# Side-chain swaps in a minibinder against a GIY-YIG domain-containing protein

An arginine on one helix of the target, a GIY-YIG domain-containing protein, faces a leucine, a glutamine and another arginine on the starting binder. The site also includes glutamates and a helical surface rich in alanine and leucine. The binder is a helical miniprotein of 91 residues.

Target sequence: MPELAESAPVAKPWFVYLVRAENGALYCGISDDPQRRFAQHQSGKGARFFHSSPAQALVFVEACADKGEALRREIAIKRMKKAAKEALILGWERAETIGLTEVPG

Starting binder: SPEERARAEQALRQVEELVRSAGFGPNIERAVRAGDDERLEGFYEVVKLQRDRVRRIAREHPGHPEIQARYREIDAQYRRLKALRAARRAQ

This is the structural model for those sequences.
């Protein structure tokens, strides 16, 4: 049986992500599991950012080769003004519809 | 080598995604018509960000014609948007 270990030791990707709060504000973070981290934000076990306005939606996820790249991307995205973050989300939605899944019929 | 080909294929997929994520042509046209300089600045910042990342990847794959072509595509897009931004600021 081929060794699954040959493919299993591949470094886990890290992600930079944006979460929209109910008041429209955007939170940027990094994680090796952004869906799980988003659930933590929604449940109140995540960032204090969401204590005054609950996490509403995970609106941007970008894979990085490692944590260092994700940290550099996080820094760059956090410096963006709101309009640039909104443009980033718009671009991601387009790439998502082409590259990741078909919409279930 | 097989490993080099696999890395190049992954790099090409990443570059193609980055270029798609910066495809704001119609959005830029609408923002210009509306005089929405805030949105235009947002598009500029994202196109620059994604172009800079594509440039780094292209430097890692100098002999890969498709990766180089995608870099030239987004770099041209960036330069056009930069010129548009400069022209509007000069008004």
């Amino acid at each position: 049986m081929p060794e699954l270990a040959e493919s299993a030791p591949v470094a886990k990707p890290w992600f930079v992500y944006l979460v929209r709060a109910e008041n429209g504000a955007l939170y940027c973070g990094i994680s090796d599991d952004p869906q799980r981290r988003f659930a933590q934000h929604q449940s109140g076990k995540g960032a204090r950012f969401f204590h005054s306005s609950p996490a509403q939606a995970l609106v941007f996820v970008e894979a990085c080769a490692d944590k260092g790249e994700a940290l550099r991307r996080e820094i760059a995205i956090k410096r963006m003004k709101k309009a640039a973050k909104e443009a980033l989300i718009l671009g991601w939605e387009r790439a998502e519809t082409i590259g990741l899944t078909e919409v279930p019929g | 080598s097989p490993e080099e080909r696999a890395r190049a294929e992954q790099a090409l997929r990443q570059v193609e995604e980055l270029v798609r994520s910066a495809g704001f042509g119609p959005n830029i046209e609408r923002a210009v018509r509306a005089g929405d300089d805030e949105r235009l600045e947002g598009f500029y910042e994202v196109v620059k960000l994604q172009r800079d990342r594509v440039r780094r990847i292209a430097r890692e794959h100098p002999g890969h014609p498709e990766i180089q072509a995608r870099y030239r595509e987004i770099d041209a897009q960036y330069r056009r948007l930069k010129a548009l931004r400069a022209a509007r600021r000069a008004q």

All structures and rankings here are computed predictions, not measurements. Each design is made from the working design, the best so far, and compared with it.

Design 1. L49K puts a lysine in the binder's third helix, where Leu49 rests against target Arg73 and Met80. The design ranks far worse. No reliable binding arrangement is predicted, probably because the swap replaces hydrophobic packing with a positive charge beside an arginine.

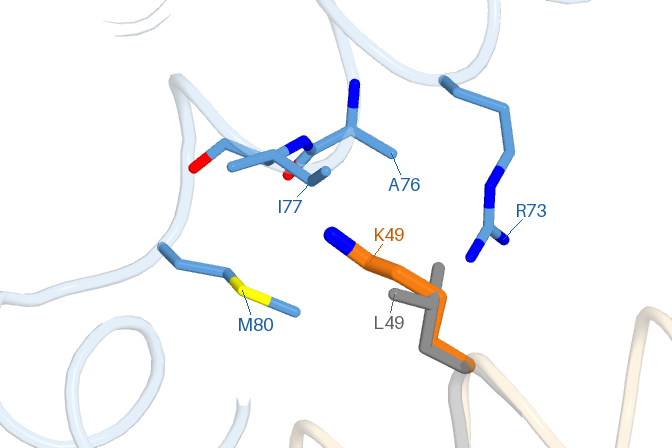
L49K is overlaid on the earlier pose, with the old side chain gray, the new one orange and target Arg73, Ala76, Ile77 and Met80 blue. Here and below, any dashes link polar atoms that lie close in one sampled model; only those that persist from model to model count as bonds in the text.

Design 2. Q50N shortens binder Gln50, which hydrogen-bonds to target Arg73. The ranking hardly moves, and the swap is not kept. Asn50 only grazes the arginine, which suggests that this hydrogen bond contributes little.

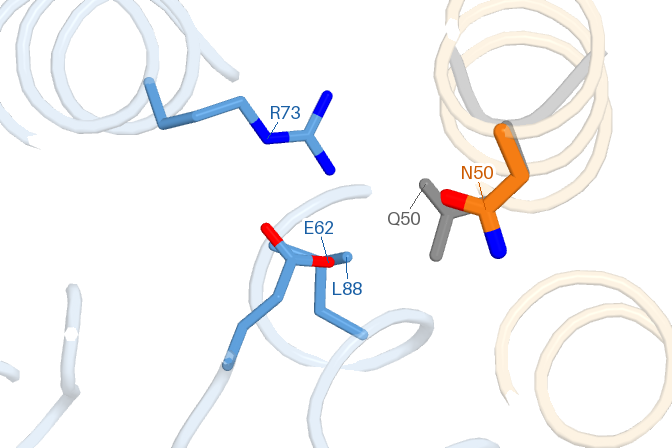
Q50N is shown with target Glu62, Arg73 and Leu88.

Design 3. F43Y adds a hydroxyl to binder Phe43, whose ring lies on target Ala87. This ranks far worse. The binder can no longer be placed with confidence; a polar group may be hard to accommodate against this nonpolar patch.

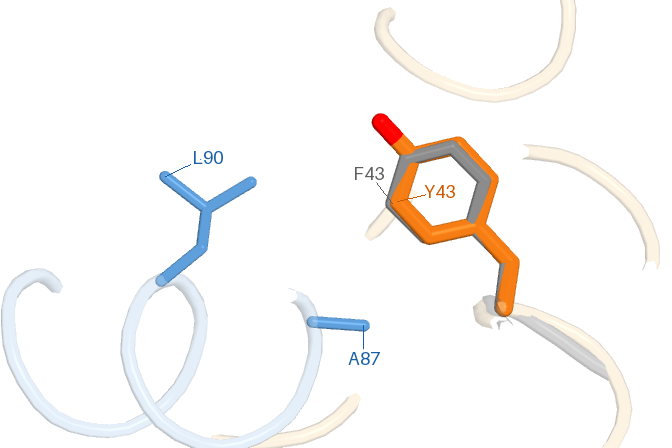
F43Y is overlaid on the earlier pose beside target Ala87 and Leu90.

Design 4. E17Y/L18M/Q50N changes Glu17 and Leu18 in the binder's first helix, which brush target Ala95 and Glu62 respectively, along with Gln50, the partner of target Arg73. It ranks better and becomes the working design. Tyr17 packs against target Ala95, Met18 still only brushes target Glu62, and Asn50 has no lasting contact. The binder shifts, bringing its Arg20 onto target Leu100, while its Phe24 and Arg53 stop packing against target Gly91 and Arg73. The aromatic ring plausibly suits this nonpolar surface better than a carboxylate, though its effect is not isolated.

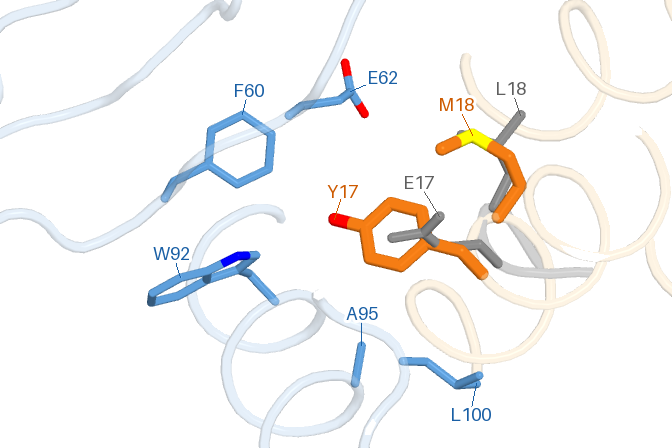
E17Y/L18M is shown with target Phe60, Glu62, Trp92, Ala95 and Leu100.

Design 5. A69R replaces an alanine in the binder's fourth helix that has no stable contact with the target. The design ranks about the same and is set aside. The arginine finds no partner either, and a hydrogen bond appearing between binder Asn50 and target Arg73 brings no evident benefit.

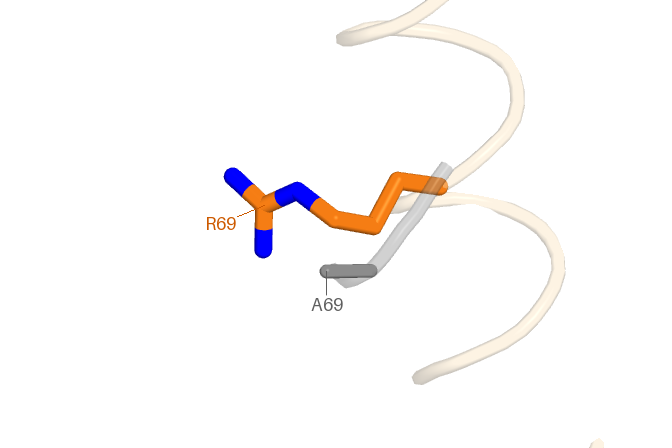
A69R is shown with no target residue close enough to draw.

Design 6. E3A trims binder Glu3, which lightly touches target Ser7. The rank is essentially unchanged, so the glutamate stays. Ala3 loses that touch, which seems dispensable.

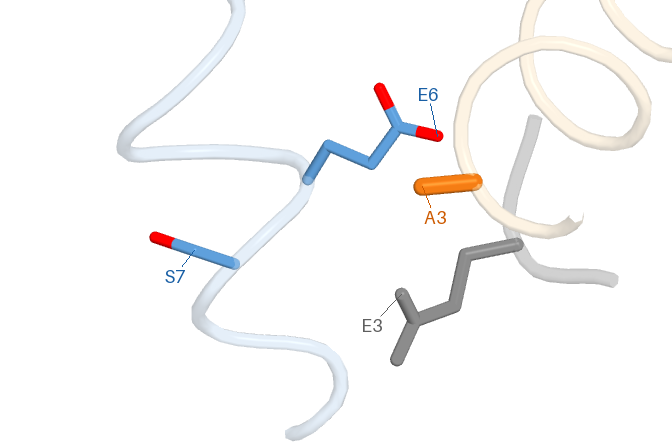
E3A is shown near target Glu6 and Ser7.

Design 7. Y17F/F43S/L49K alters binder residues that lie against target Ala95, Ala87 and Arg73, in that order. The result ranks far worse, with no dependable pose. L49K was damaging alone and could be enough here, while serine also removes the ring at binder position 43. The value of the Tyr17 hydroxyl cannot be judged from this combination.

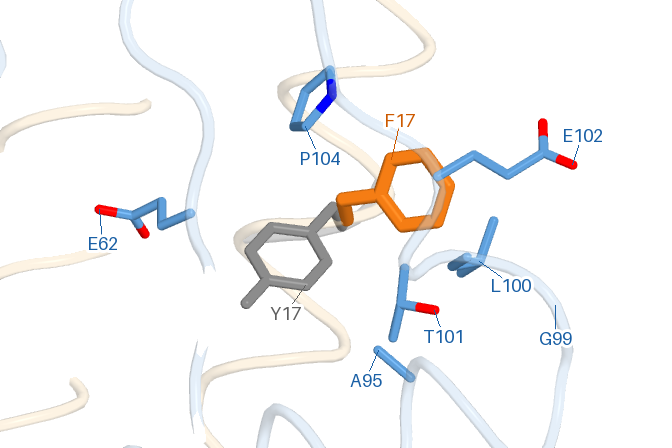
Y17F is overlaid on the earlier pose near target Glu62, Ala95, Leu100 and Thr101.

Design 8. E38L/G42S/V46A runs along the binder's third helix. Glu38 grazes target Ala83, Gly42 skims target Ala83, Ala84 and Ala87, and Val46 nestles against target Ala84, Ala87 and Leu88. Together the swaps rank far worse, and the prediction settles on no clear complex. Alanine may leave a gap and serine may crowd the closely approaching helices, but no single swap can be blamed.

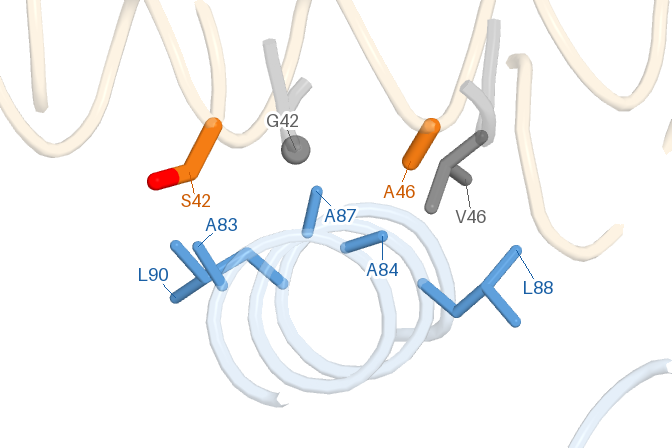
G42S/V46A is shown with target Ala83, Ala84, Ala87 and Leu88.

Design 9. S21W puts a tryptophan where the small binder Ser21 sits against target Gly91. It ranks far worse. Trp21 still meets the glycine, but the binder moves: its Tyr17, Phe24 and Asn27 lose their contacts with target Ala95, Leu90 and Arg94, although its third helix gains some elsewhere. Glycine lets a neighboring helix come very close, and the bulky indole probably wedges the two apart.

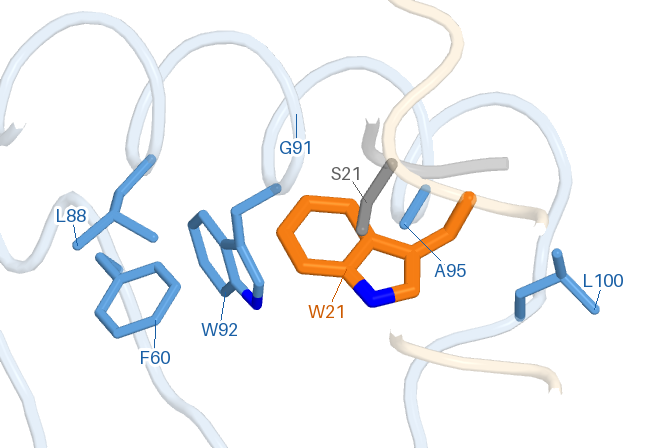
S21W is shown with target Leu88, Gly91, Trp92 and Ala95.

Design 10. E16Q/F43L/R53N changes binder Glu16, at the edge of target Leu100; Phe43, on target Ala87; and Arg53, which forms salt bridges with target Glu62 and Glu69 close to target Arg73. The combination ranks far worse. Gln16 has no steady partner, and Leu43 and Asn53 scarcely reach target Ala87 and Arg73. In the shifted pose, binder Phe24 leaves target Ala87 and Leu90, and the backbone of binder Gly23 loses its bond to target Arg94. Loosened aromatic packing is a possible cause, though the swaps are not separated.

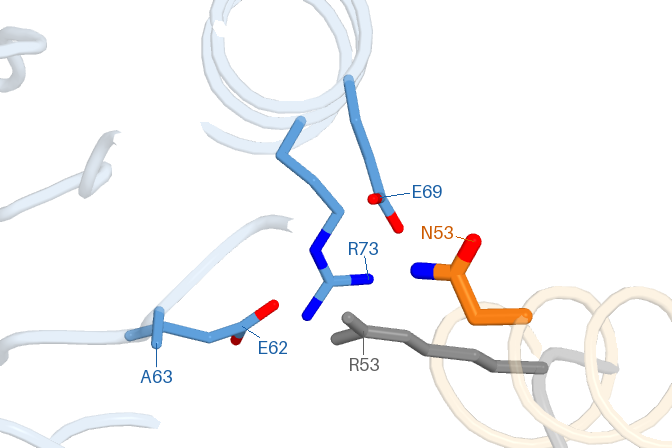
R53N is shown with target Glu62, Ala63, Glu69 and Arg73.

Design 11. E3D/F43I/E45R replaces binder Glu3, which brushes target Ser7, and Phe43 and Glu45, which cover target Ala87 and Ala84. The design ranks far worse and has no trustworthy pose. Branched isoleucine may be a poor substitute for a flat ring, and the new arginine may be repelled by target Lys81.

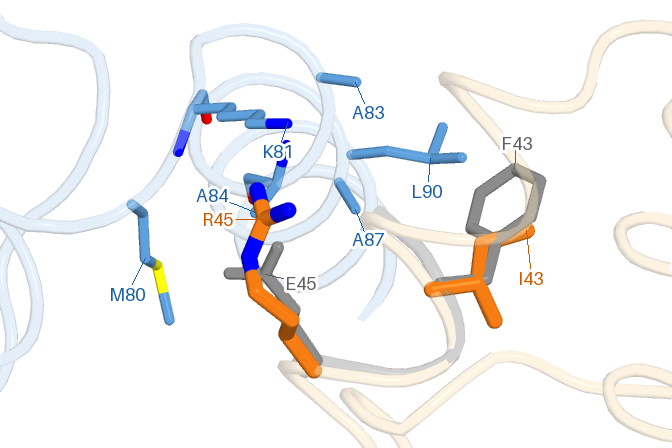
F43I/E45R is overlaid on the earlier pose near target Lys81, Ala84, Ala87 and Leu90.

Design 12. R7K/F43W/E45Q changes binder Arg7, which hydrogen-bonds to the backbone of target Ser7, and the same pair over target Ala87 and Ala84. It ranks far worse, leaving the binder's position uncertain. Tryptophan may be too large for the space phenylalanine fills, but the other swaps could contribute.

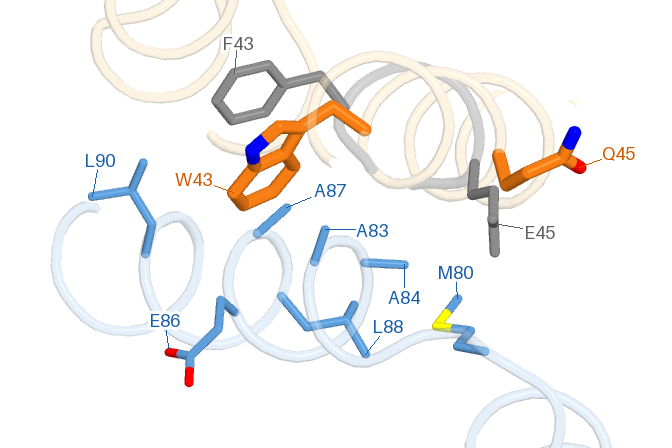
F43W/E45Q is overlaid on the earlier pose near target Met80, Ala84, Ala87 and Leu90.

Design 13. F24Q puts an amide in the binder's second helix, where Phe24 spans target Ala87 and Leu90. This swap ranks far worse. Gln24 keeps only the leucine contact, the pose shifts, and binder Asn27 loses its hydrogen bond to target Arg94. The ring likely holds this part of the binder against the hydrophobic patch.

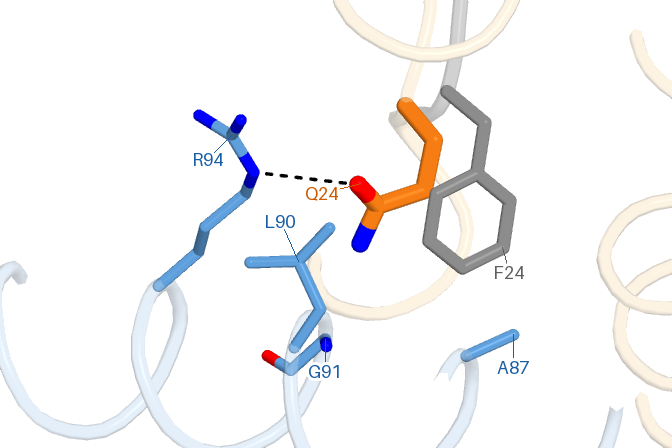
F24Q is shown with target Ala87, Leu90, Gly91 and Arg94.

Design 14. N27D gives a negative charge to binder Asn27, the hydrogen-bond partner of target Arg94. The design ranks better and is carried forward. Asp27 forms a salt bridge with that arginine, adding charge attraction with almost no change in shape. This apparently outweighs the loss of the bond from binder Gly23 and the approach of binder Arg30 to the same arginine.

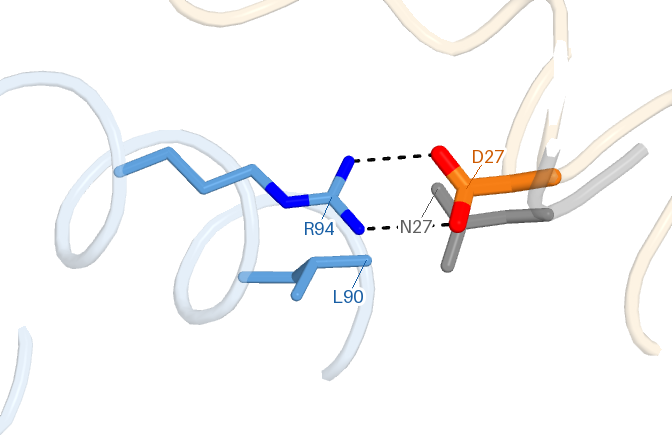
N27D is shown with target Leu90 and Arg94.

Design 15. R53Q neutralizes binder Arg53, which now forms a salt bridge with target Glu69 while pressing against the like-charged target Arg73. Ranking better, it becomes the working design. Gln53 hydrogen-bonds to target Glu69, binder Tyr17 gains a hydrogen bond to target Glu62, and binder Arg13 settles on target Pro104. Glutamine probably relieves repulsion while still reaching the glutamate. Asparagine also removed the charge in design 10, but it is shorter and came with other swaps.

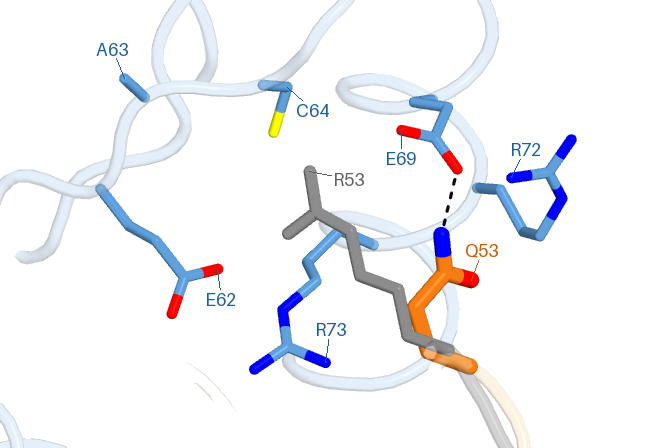
R53Q is shown with target Glu62, Glu69, Arg72 and Arg73.

Design 16. R56K exchanges binder Arg56, which leans on target Arg72 despite their like charges. The two designs rank about level, and arginine stays. Lys56 loses the packing and keeps the charge, so that packing seems to matter little.

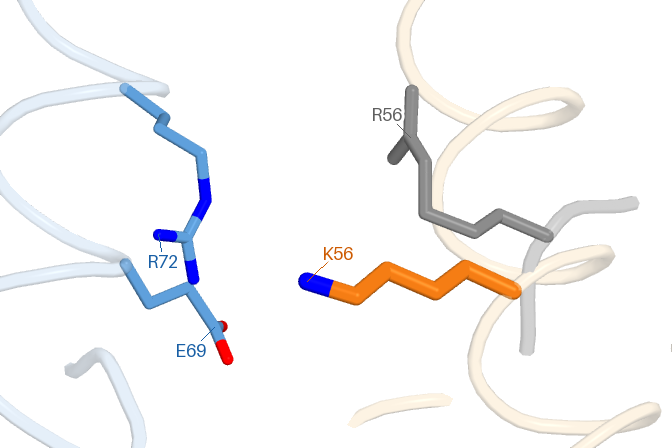
R56K is shown with target Glu69 and Arg72.

Design 17. M18A/R39I/E45Q changes binder Met18, by now packed against target Arg73; Arg39, which grazes target Leu90; and Glu45, on target Ala84. This ranks worse. Ala18 and Ile39 make no stable contact, Gln45 only skims target Met80 and Ala84, and binder Arg13 and Tyr17 lose the contacts gained in design 15. Reduced packing at binder position 18, 45 or both may explain the drop.

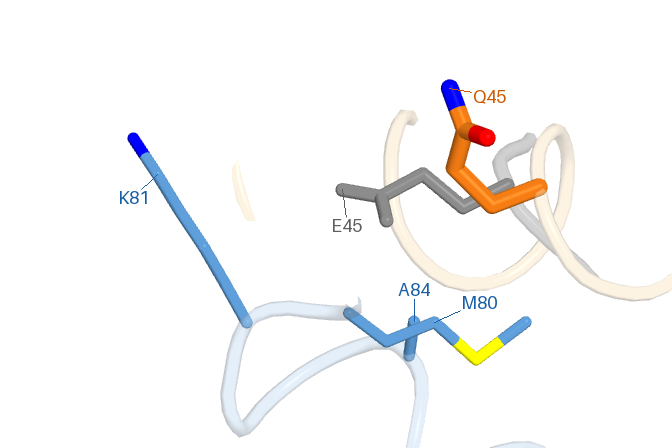
E45Q is shown with target Met80, Lys81 and Ala84.

Design 18. R5H replaces binder Arg5, which has no consistent target partner. It ranks much the same and is not adopted. His5 likewise holds no contact, as expected outside the interface.

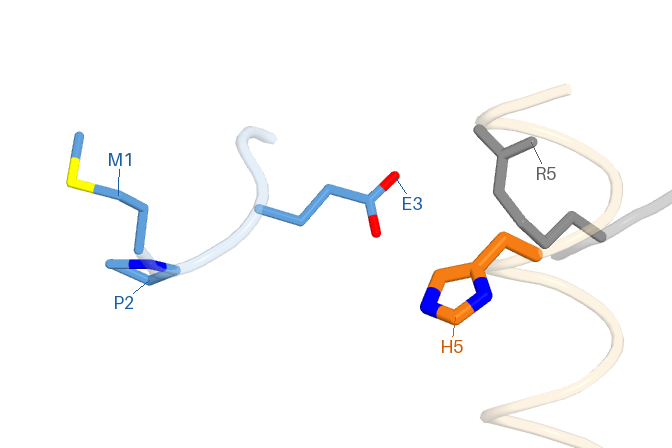
R5H is shown near target Met1, Pro2 and Glu3.

Design 19. P2N changes binder Pro2, at the start of the first helix and without a lasting target contact. The ranking holds steady, and proline stays. Asn2 gains no partner, presumably because it lies away from the main site.

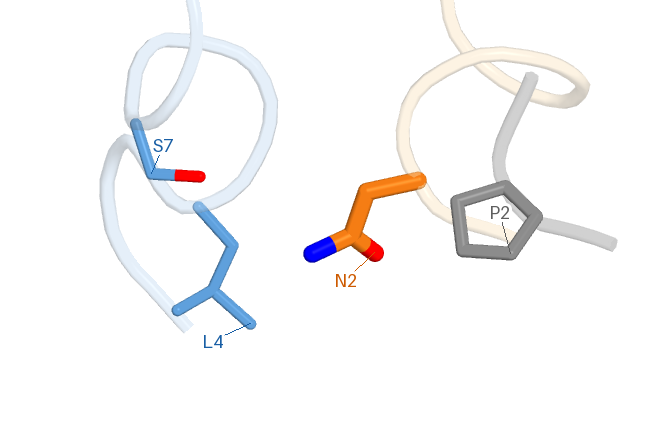
P2N is shown near target Leu4 and Ser7.

The best overall is design 15, which carries E17Y/L18M/N27D/Q50N/R53Q. It ranks far better than the starting binder, and its interface is predicted with confidence.

Final binder: SPEERARAEQALRQVEYMVRSAGFGPDIERAVRAGDDERLEGFYEVVKLNRDQVRRIAREHPGHPEIQARYREIDAQYRRLKALRAARRAQ

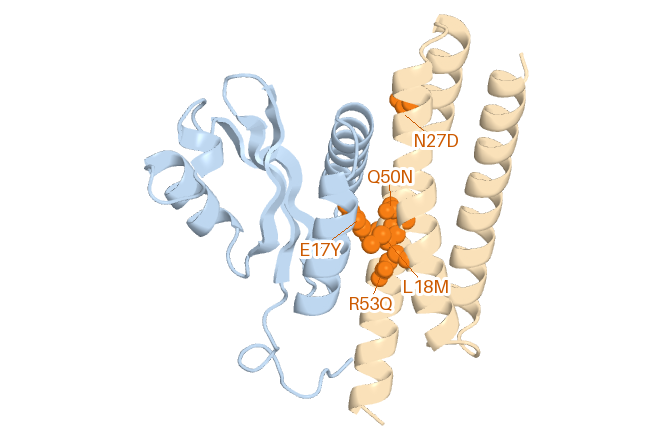
The final complex is shown with the target pale blue, the binder pale orange and the side chains that differ from the start as orange spheres.

Against this target, the predictions favor a closely fitted hydrophobic core: binder Phe24 over target Ala87, Leu90 and Gly91, binder Phe43 on target Ala87, and binder Leu49 against target Arg73, Ala76 and Met80. Binder position 21 is best left small opposite target Gly91. Combined swaps give less direct support for keeping binder Gly42, Glu45 and Val46 along the target's alanines, Met18 against target Arg73, and a tyrosine at position 17 among target Glu62, Trp92, Ala95 and Thr101.

Around that core, they favor an acid at binder position 27 facing target Arg94, and a neutral amide at position 53 long enough to reach target Glu69 without repelling target Arg73. The changes to avoid in the binder are a positive charge at 49, bulk at 21, a polar side chain at 24 and any of the tested replacements for Phe43, although only tyrosine was tried there alone.